Scientist: The target is a DUF1871 family protein from Alphaproteobacteria.

Target sequence: MIRKLEELKRLLLNDWDPIGVAGMPEAVDEYDAYALHLHGRLVAGASVEAVAEYLNWVVTARMELSGDLAHDREIASRAVAIYGYAD

Starting minibinder: SEEEAQIMKLRLQISRLRDQAAAKYKALGIEDDPEYKAVIAESKQVFSSNSPLEAYQDLKAKMAALLQ

Structure prediction before any mutation:
Amino acid sequence: MIRKLEELKRLLLNDWDPIGVAGMPEAVDEYDAYALHLHGRLVAGASVEAVAEYLNWVVTARMELSGDLAHDREIASRAVAIYGYAD
Amino acid sequence: SEEEAQIMKLRLQISRLRDQAAAKYKALGIEDDPEYKAVIAESKQVFSSNSPLEAYQDLKAKMAALLQ
């Protein structure tokens, strides 16, 4: 569980990164709250679509940036794969 | 590069100011304010473009002004 959450944190920082701050030491935890929220939902078996919707909502409603749902779906698919649902 | 590092730092600072401004305007019930909406629209444009350093510096100042 700790390993899956850490993998999710790295996915959001290094590959999702809607703010464009990956690589800055000051930003390493910038998306941790979103990762923690998703961790709970992924443990509960959230679908790729539900994860993508959450990620898109964060970008468009919380961060008030332009969204990229195709990118959010790609990230969501990788997030679901981390959790495998075989647990 | 040094300019790329400055832009990344400004993107982080602006993102945090935008969160604070959003919380303020939501709590006051004034999210429809035209000046607020204009600054948010500018933020979307600057972040979605290959914007120069000066655009980020200007946006930071406008975003900070929303909190005054």
């Amino acid at each position: 569980m700790i390993r899956k959450l850490e993998e999710l944190k790295r996915l959001l920082l290094n590959d999702w990164d809607p703010i464009g701050v990956a690589g800055m030491p000051e930003a390493v935890d910038e998306y941790d709250a979103y990762a923690l929220h998703l961790h709970g939902r992924l443990v509960a078996g959230a679908s790729v679509e539900a994860v993508a919707e959450y990620l898109n909502w964060v970008v468009t409603a919380r961060m008030e940036l332009s969204g990229d749902l195709a990118h959010d779906r790609e990230i969501a698919s990788r997030a679901v794969a981390i959790y495998g649902y075989a647990d | 590069s040094e300019e790329e590092a400055q832009i990344m730092k400004l993107r982080l600072q602006i993102s945090r100011l935008r969160d604070q401004a959003a919380a303020k305007y939501k709590a006051l019930g004034i999210e429809d304010d035209p000046e607020y909406k204009a600054v948010i629209a500018e933020s979307k444009q600057v972040f979605s473009s290959n914007s120069p350093l000066e655009a980020y510096q200007d946006l930071k100042a406008k975003m900070a002004a929303l909190l005054q």

All structures and outcomes here are computed predictions, not measurements.

What happens with M8F and K44L? The binder's Met8 rests against target Val21, Gly23 and Met24, and its Lys44 against target Glu64 and Leu65.

Colleague: The design ranks far lower, so the starting sequence remains the baseline. The model cannot place the variant reliably, which leaves no contacts to show which edit is responsible.

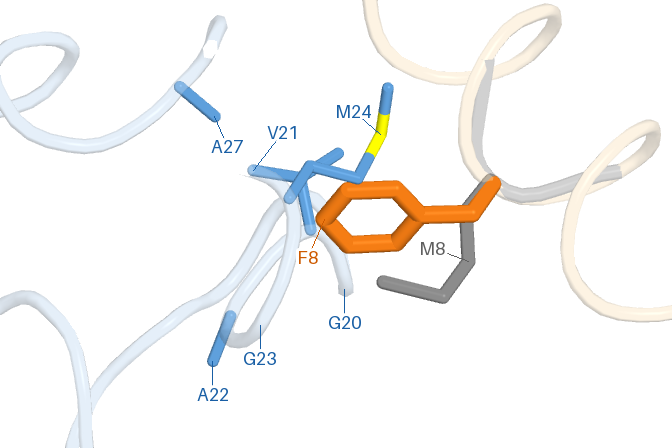
M8F overlaid on the baseline pose near target Val21, Gly23 and Met24, with the old side chain gray, the new one orange and target residues blue. The close-ups each come from a single predicted structure, whose polar contacts are dashed; the text follows the consensus of the predictions, so the two can differ.

Scientist: What about R11M with K44S? Binder Arg11 touches target Ile19 and hydrogen-bonds to its backbone, while Lys44 meets target Glu64 and Leu65.

Colleague: That pair is expected to hurt badly. No dependable pose emerges. Methionine's side chain cannot donate that hydrogen bond, though shortening Lys44 may matter too.

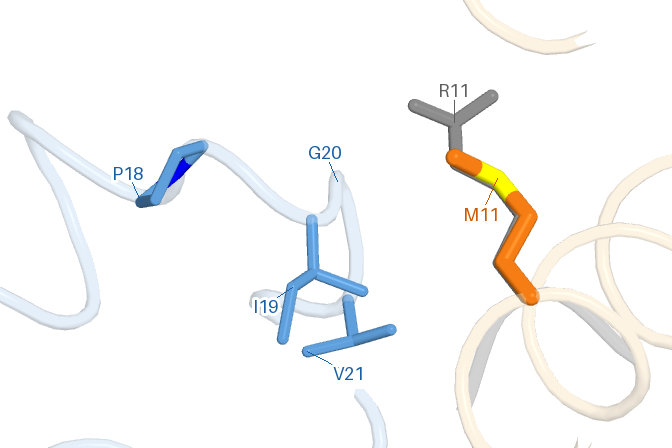
R11M overlaid on the baseline pose near target Pro18 and Ile19.

Scientist: And L12R with R18Y? Binder Leu12 lies against target Met24, Glu26, Ala27 and Glu30. Binder Arg18 touches target Met63 and Leu65, hydrogen-bonding to the Met63 backbone.

Colleague: By the model, it is far less likely to bind. Its placement is uncertain, perhaps because the first helix is disturbed at two separate patches of the target.

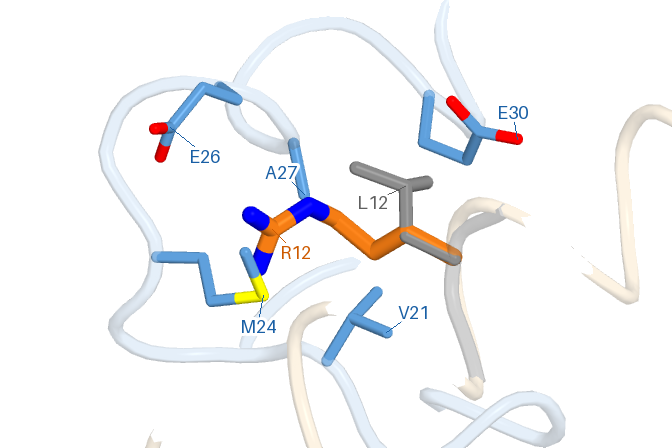
L12R overlaid on the baseline pose near target Met24, Ala27 and Glu30.

Scientist: The next step makes K37Q and S43Y in the binder's second helix. Lys37 has no lasting target contact, and Ser43 only grazes target Leu65.

Colleague: This ranks far higher, and both edits enter the baseline. Tyr43 lies against target Glu64 and Leu65 and hydrogen-bonds to the Met63 backbone. Binder Arg18 moves its hydrogen bond to the target's Arg62 backbone, leaves Leu65 and forms a salt bridge with Glu64, which loses its bond to binder Tyr36. Tyrosine plausibly spans a gap that serine cannot. Gln37 stays off the target, but neither edit is tested alone.

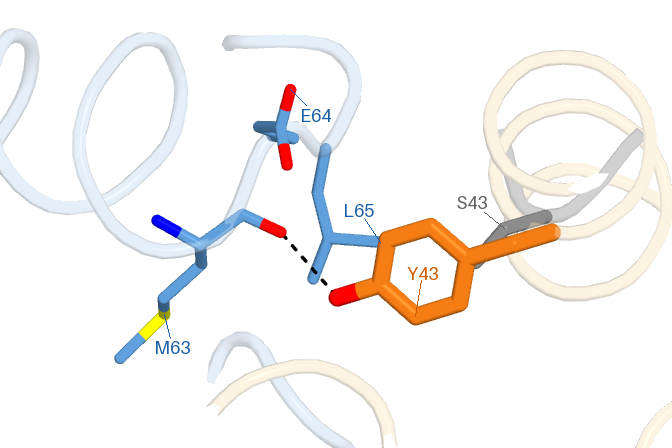
S43Y beside target Met63, Glu64 and Leu65.

Scientist: From there, how do M8W and R18K fare? Met8 now touches target Val21 and Met24, while Arg18 engages target Arg62, Met63 and Glu64.

Colleague: The result is expected to be a much weaker binder. Lys18 keeps the salt bridge and bonds to the target's Arg62 and Met63 backbones. Trp8 meets target Gly23 and Met24 but not Val21. Binder Arg11 and Leu12 also lose their packing against target Ile19 and Met24, respectively, so the bulky ring may be propping the helix away.

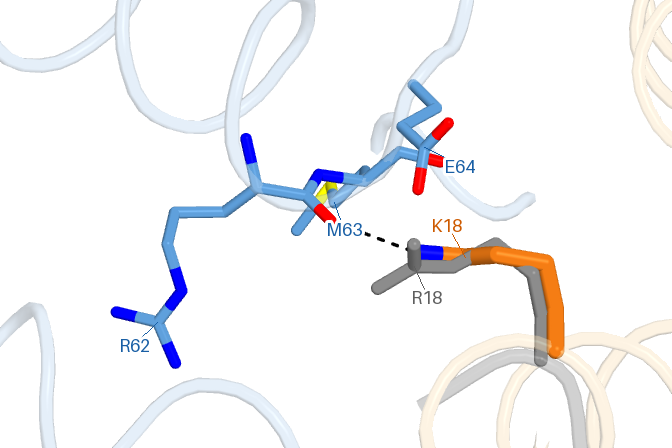
R18K beside target Arg62, Met63 and Glu64.

Scientist: Take K9M with R18T. Lys9 leans on target Met24, and Arg18 holds the target's Arg62 to Glu64 stretch.

Colleague: It ranks far below the baseline, with no trustworthy pose. Threonine is short and uncharged, so it probably cannot replace arginine's bonds, although K9M's share is unknown.

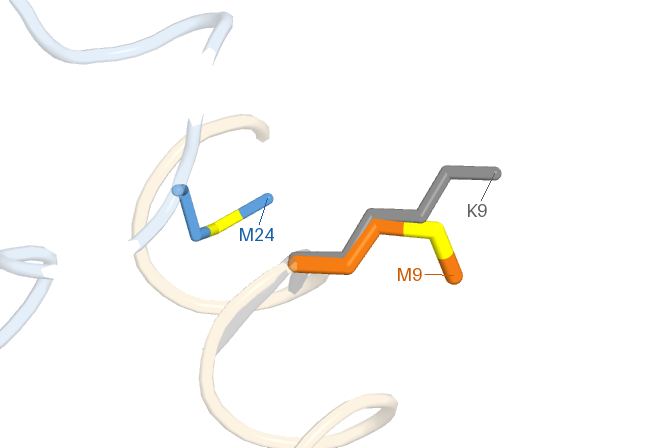
K9M overlaid on the baseline pose near target Met24.

Scientist: What of S15I and R16V? Ser15 touches target Ile19. Arg16 hydrogen-bonds to the target's Glu26 backbone and forms a salt bridge with its Glu30.

Colleague: Together they are expected to hurt greatly. Ile15 still touches target Ile19, but Val16 makes no stable contact, and binder Met8 loses target Val21. Removing a long, positive side chain from this acidic patch is a likely cause.

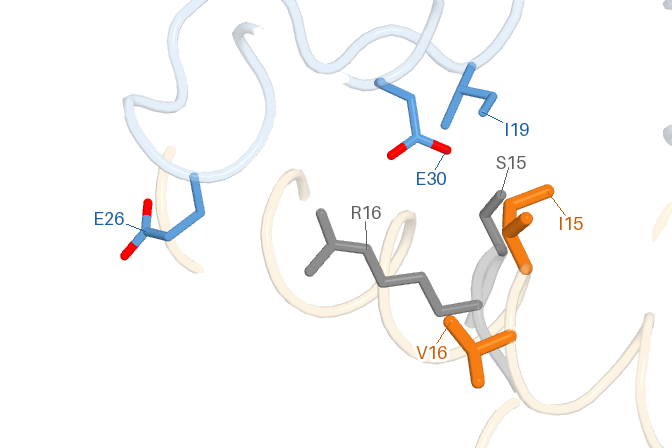
S15I and R16V beside target Ile19, Glu26 and Glu30.

Scientist: How about Q20K, A38S and F47M? Of the old residues, only Phe47 has a consistent partner, target Leu65.

Colleague: That design ranks lower. Met47 keeps the contact and binder Ser48 gains hydrogen bonds to target Ser66, but binder Arg18 stops packing against target Met63. A flat ring may cover the leucine better, though the contacts give no clear explanation.

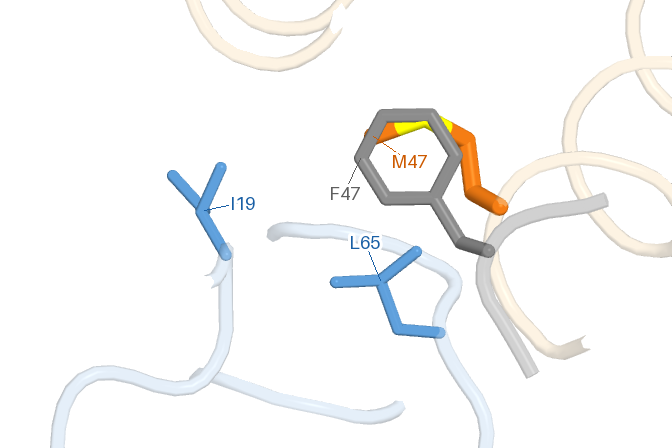
F47M beside target Ile19 and Leu65.

Scientist: Now consider K9M, R18H and A21I. Lys9 touches target Met24, Arg18 bonds to target Arg62 and Glu64, and Ala21 has no regular partner.

Colleague: The model makes this far less likely to bind and finds no reliable arrangement. Histidine is shorter than arginine and mostly neutral, so it may suit target Glu64 poorly, but the other edits could contribute.

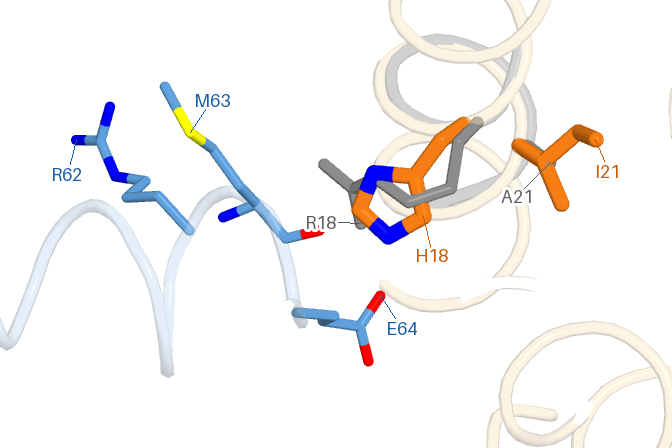
R18H and A21I overlaid on the baseline pose near target Arg62, Met63 and Glu64.

Scientist: What do M8F, K9N and Y43F do? Met8 touches target Val21 and Met24, and Lys9 shares the latter. Tyr43 bonds to the target's Met63 backbone and covers Glu64 and Leu65.

Colleague: They are expected to give a far weaker binder. Phe43 keeps the packing but lacks the hydroxyl for the hydrogen bond, and binder Arg18 picks up a bond to that backbone. Phe8 and Asn9 touch only target Met24. Binder Arg11 and Leu12 lose the same packing as with Trp8, suggesting again that a ring fits position 8 poorly.

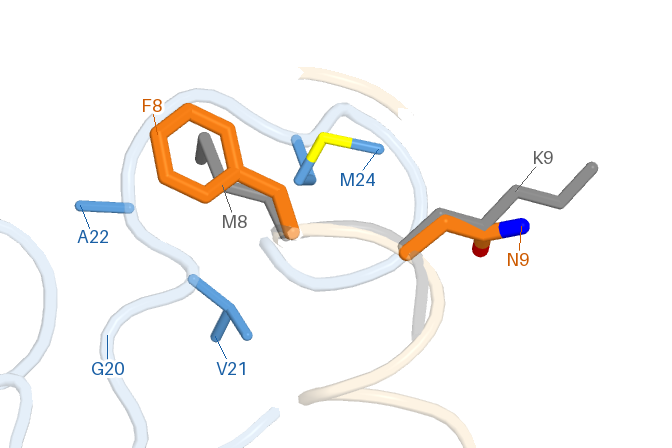
M8F and K9N beside target Val21 and Met24.

Scientist: And I40M with Y43M? Ile40 sits against target Glu64, and Tyr43 spans target Met63 to Leu65.

Colleague: This step is expected to hurt. Met40 keeps its contact, but Met43 reaches only target Leu65. Binder Arg18 loses its salt bridge and shifts its backbone bond from target Arg62 to Met63, while binder Lys44 gains target Leu65 and Ser66. That partly reverses what came with Tyr43, so the tyrosine may help position Arg18.

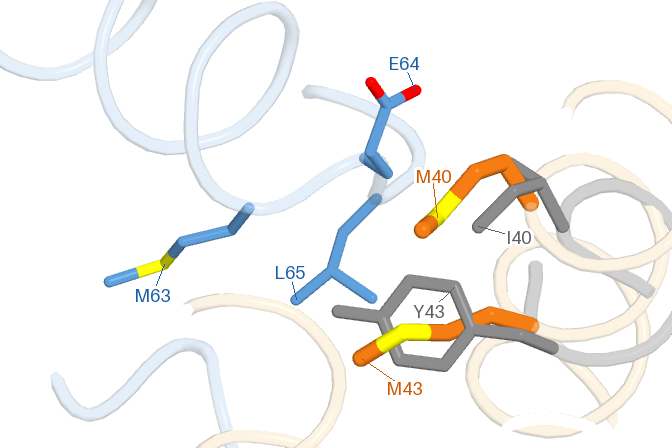
Y43M and I40M beside target Met63, Glu64 and Leu65.

Scientist: Suppose the edits are R11W and R16H. Arg11 bonds to the target's Ile19 backbone, and Arg16 to its Glu26 backbone and Glu30 side chain.

Colleague: The variant ranks far lower and cannot be placed with confidence. Presumably neither ring reproduces arginine's reach and charge, though their effects cannot be separated.

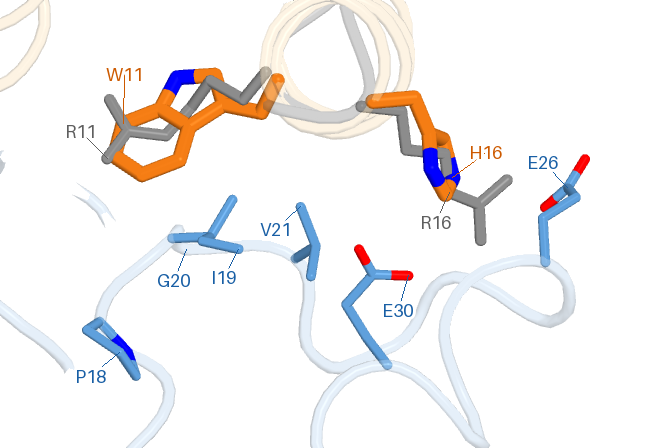
R11W and R16H overlaid on the baseline pose near target Ile19, Glu26 and Glu30.

Scientist: What follows from S15Q, I40L and Y43L? Ser15 meets target Ile19, Ile40 meets target Glu64, and Tyr43 lies along target Met63 to Leu65.

Colleague: Binding becomes far less likely, by the model, and no clear pose appears. Leucine cannot supply tyrosine's hydrogen bond, and glutamine might crowd target Ile19, but both are inferences.

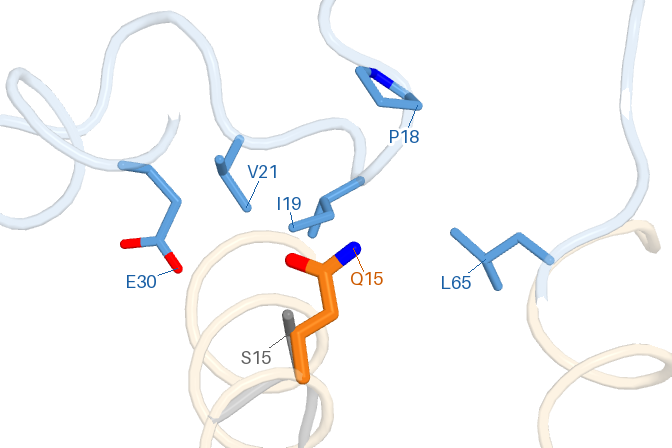
S15Q overlaid on the baseline pose near target Ile19, Glu30 and Leu65.

Scientist: How does R18Q with Y43M compare? Arg18 and Tyr43 bond to the target's Arg62 and Met63 backbones, respectively, and both touch its Glu64.

Colleague: It is expected to be a much weaker binder, with no settled pose. Y43M costs less when paired with I40M, which hints that losing Arg18 adds to the damage.

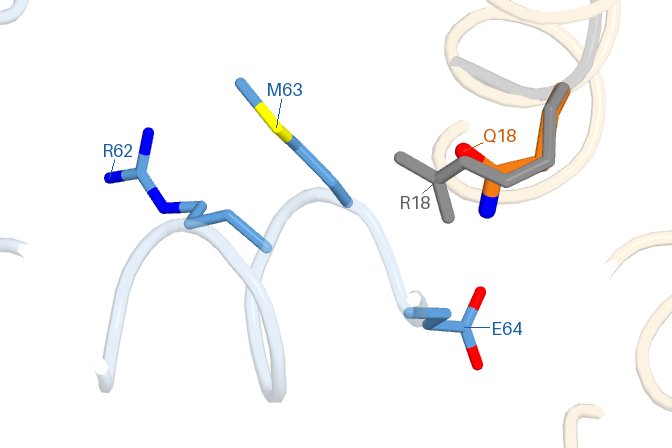
R18Q overlaid on the baseline pose near target Arg62, Met63 and Glu64.

Scientist: And M8E with R16K? Met8 covers target Val21 and Met24, while Arg16 bonds to target Glu26 and Glu30.

Colleague: It ranks lower. Glu8 touches only target Met24. Lys16 retains the salt bridge to target Glu30 but not the backbone bond, and binder Leu12 loses contact with that glutamate. Keeping the positive charge may explain why the drop is smaller than in the steps with Val16 or His16.

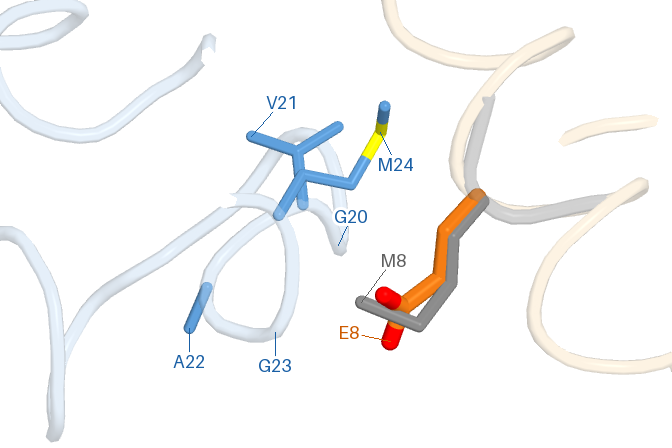
M8E beside target Val21, Gly23 and Met24.

Scientist: What about D19F, A22K and N50D? The binder's Asp19 and loop residue Asn50 have no lasting target contacts, and its Ala22 just brushes target Glu64.

Colleague: These are expected to help, and all three join the baseline. Phe19 settles against target Arg62 and Met63, and binder Arg18 adds a bond to the Met63 backbone. Lys22 still only skims target Glu64, and Asp50 finds no partner. The ring plausibly covers nonpolar parts of the arginine and methionine, though the altered charges could also matter.

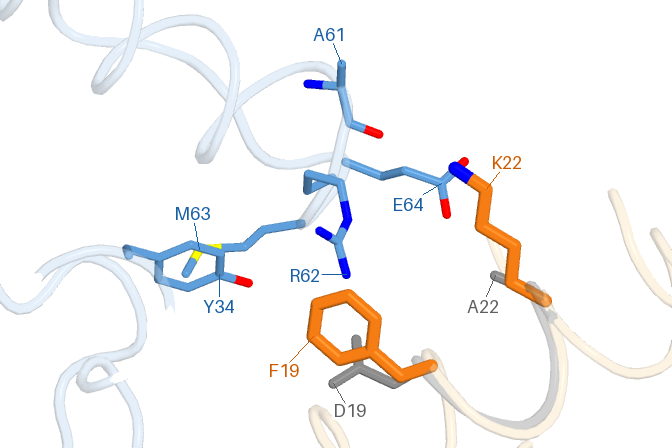
D19F and A22K beside target Tyr34, Arg62, Met63 and Glu64.

Scientist: On that baseline, how do S15Q, R16A and F47Y fare? Ser15 touches target Ile19, Arg16 bonds to target Glu26 and Glu30, and Phe47 rests on target Leu65.

Colleague: The design ranks far lower. Gln15 and Tyr47 keep those partners, but Ala16 holds neither of arginine's. Binder Arg11, Arg18 and Phe19 lose packing against target Ile19, Glu64 and Arg62, respectively. Losing Arg16 may loosen the helix, or the larger Gln15 may displace it.

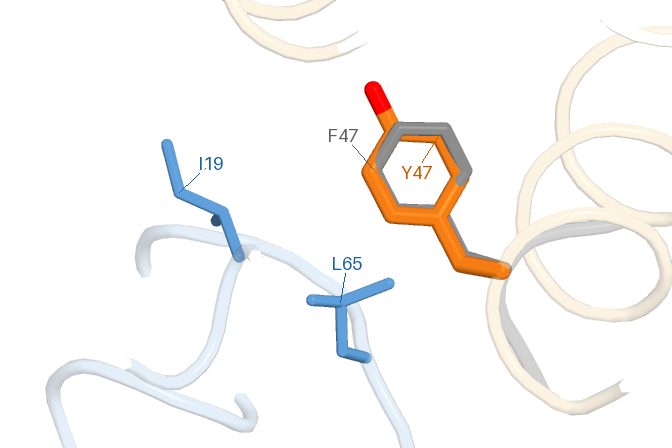
F47Y beside target Ile19 and Leu65.

Scientist: And L12K with R18I? Leu12 lies against target Glu26, Ala27 and Glu30. Arg18 bonds to the target's Arg62 and Met63 backbones and pairs with its Glu64.

Colleague: By the model, this is far less likely to bind. The binder shifts position. Lys12 touches target Met24 and forms a salt bridge with Glu30, but Ile18 hardly reaches target Met63. Binder Arg16 loses its backbone bond and Phe19 its packing. The new charge pair apparently cannot make up for those losses.

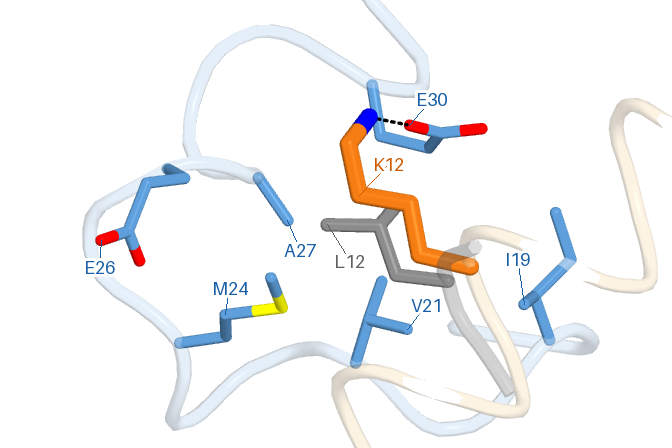
L12K beside target Met24, Glu26, Ala27 and Glu30.

Scientist: Which design is best overall?

Colleague: The one carrying D19F, A22K, K37Q, S43Y and N50D. It ranks far higher than the start, and its interface is predicted with confidence.

Final sequence: SEEEAQIMKLRLQISRLRFQAKAKYKALGIEDDPEYQAVIAEYKQVFSSDSPLEAYQDLKAKMAALLQ

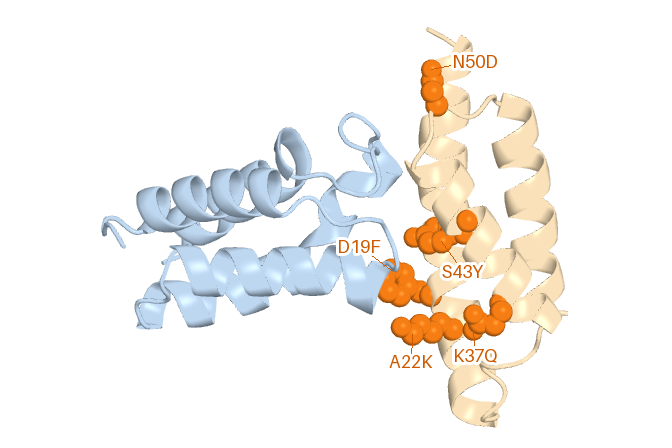
The final complex, with the target pale blue, the binder pale orange and side chains that differ from the start as orange spheres.

Scientist: So what does this target want from a binder?

Colleague: Every step combines edits, so individual roles are inferred. The predictions favor arginines at binder positions 11, 16 and 18, long enough to hydrogen-bond to the target backbone at Ile19, Glu26, and Arg62 with Met63, respectively. The latter two arginines also pair with target Glu30 and Glu64.

They also favor aromatic side chains around the target's Arg62 to Leu65 stretch: binder Phe19, Phe47 and Tyr43, whose hydroxyl adds a backbone bond, with Lys44 packing alongside. Elsewhere on the first helix, they favor keeping flexible Met8 against target Val21 and Met24, Lys9 beside it, nonpolar Leu12 against target Ala27, and small Ser15 against target Ile19.

The changes to avoid are rings at binder position 8, positive charge at 12, larger side chains at 15, and replacing Tyr43 or any of those arginines, even with lysine. Both predicted gains leave the established contact residues in place and add a ring where the binder makes little or no contact.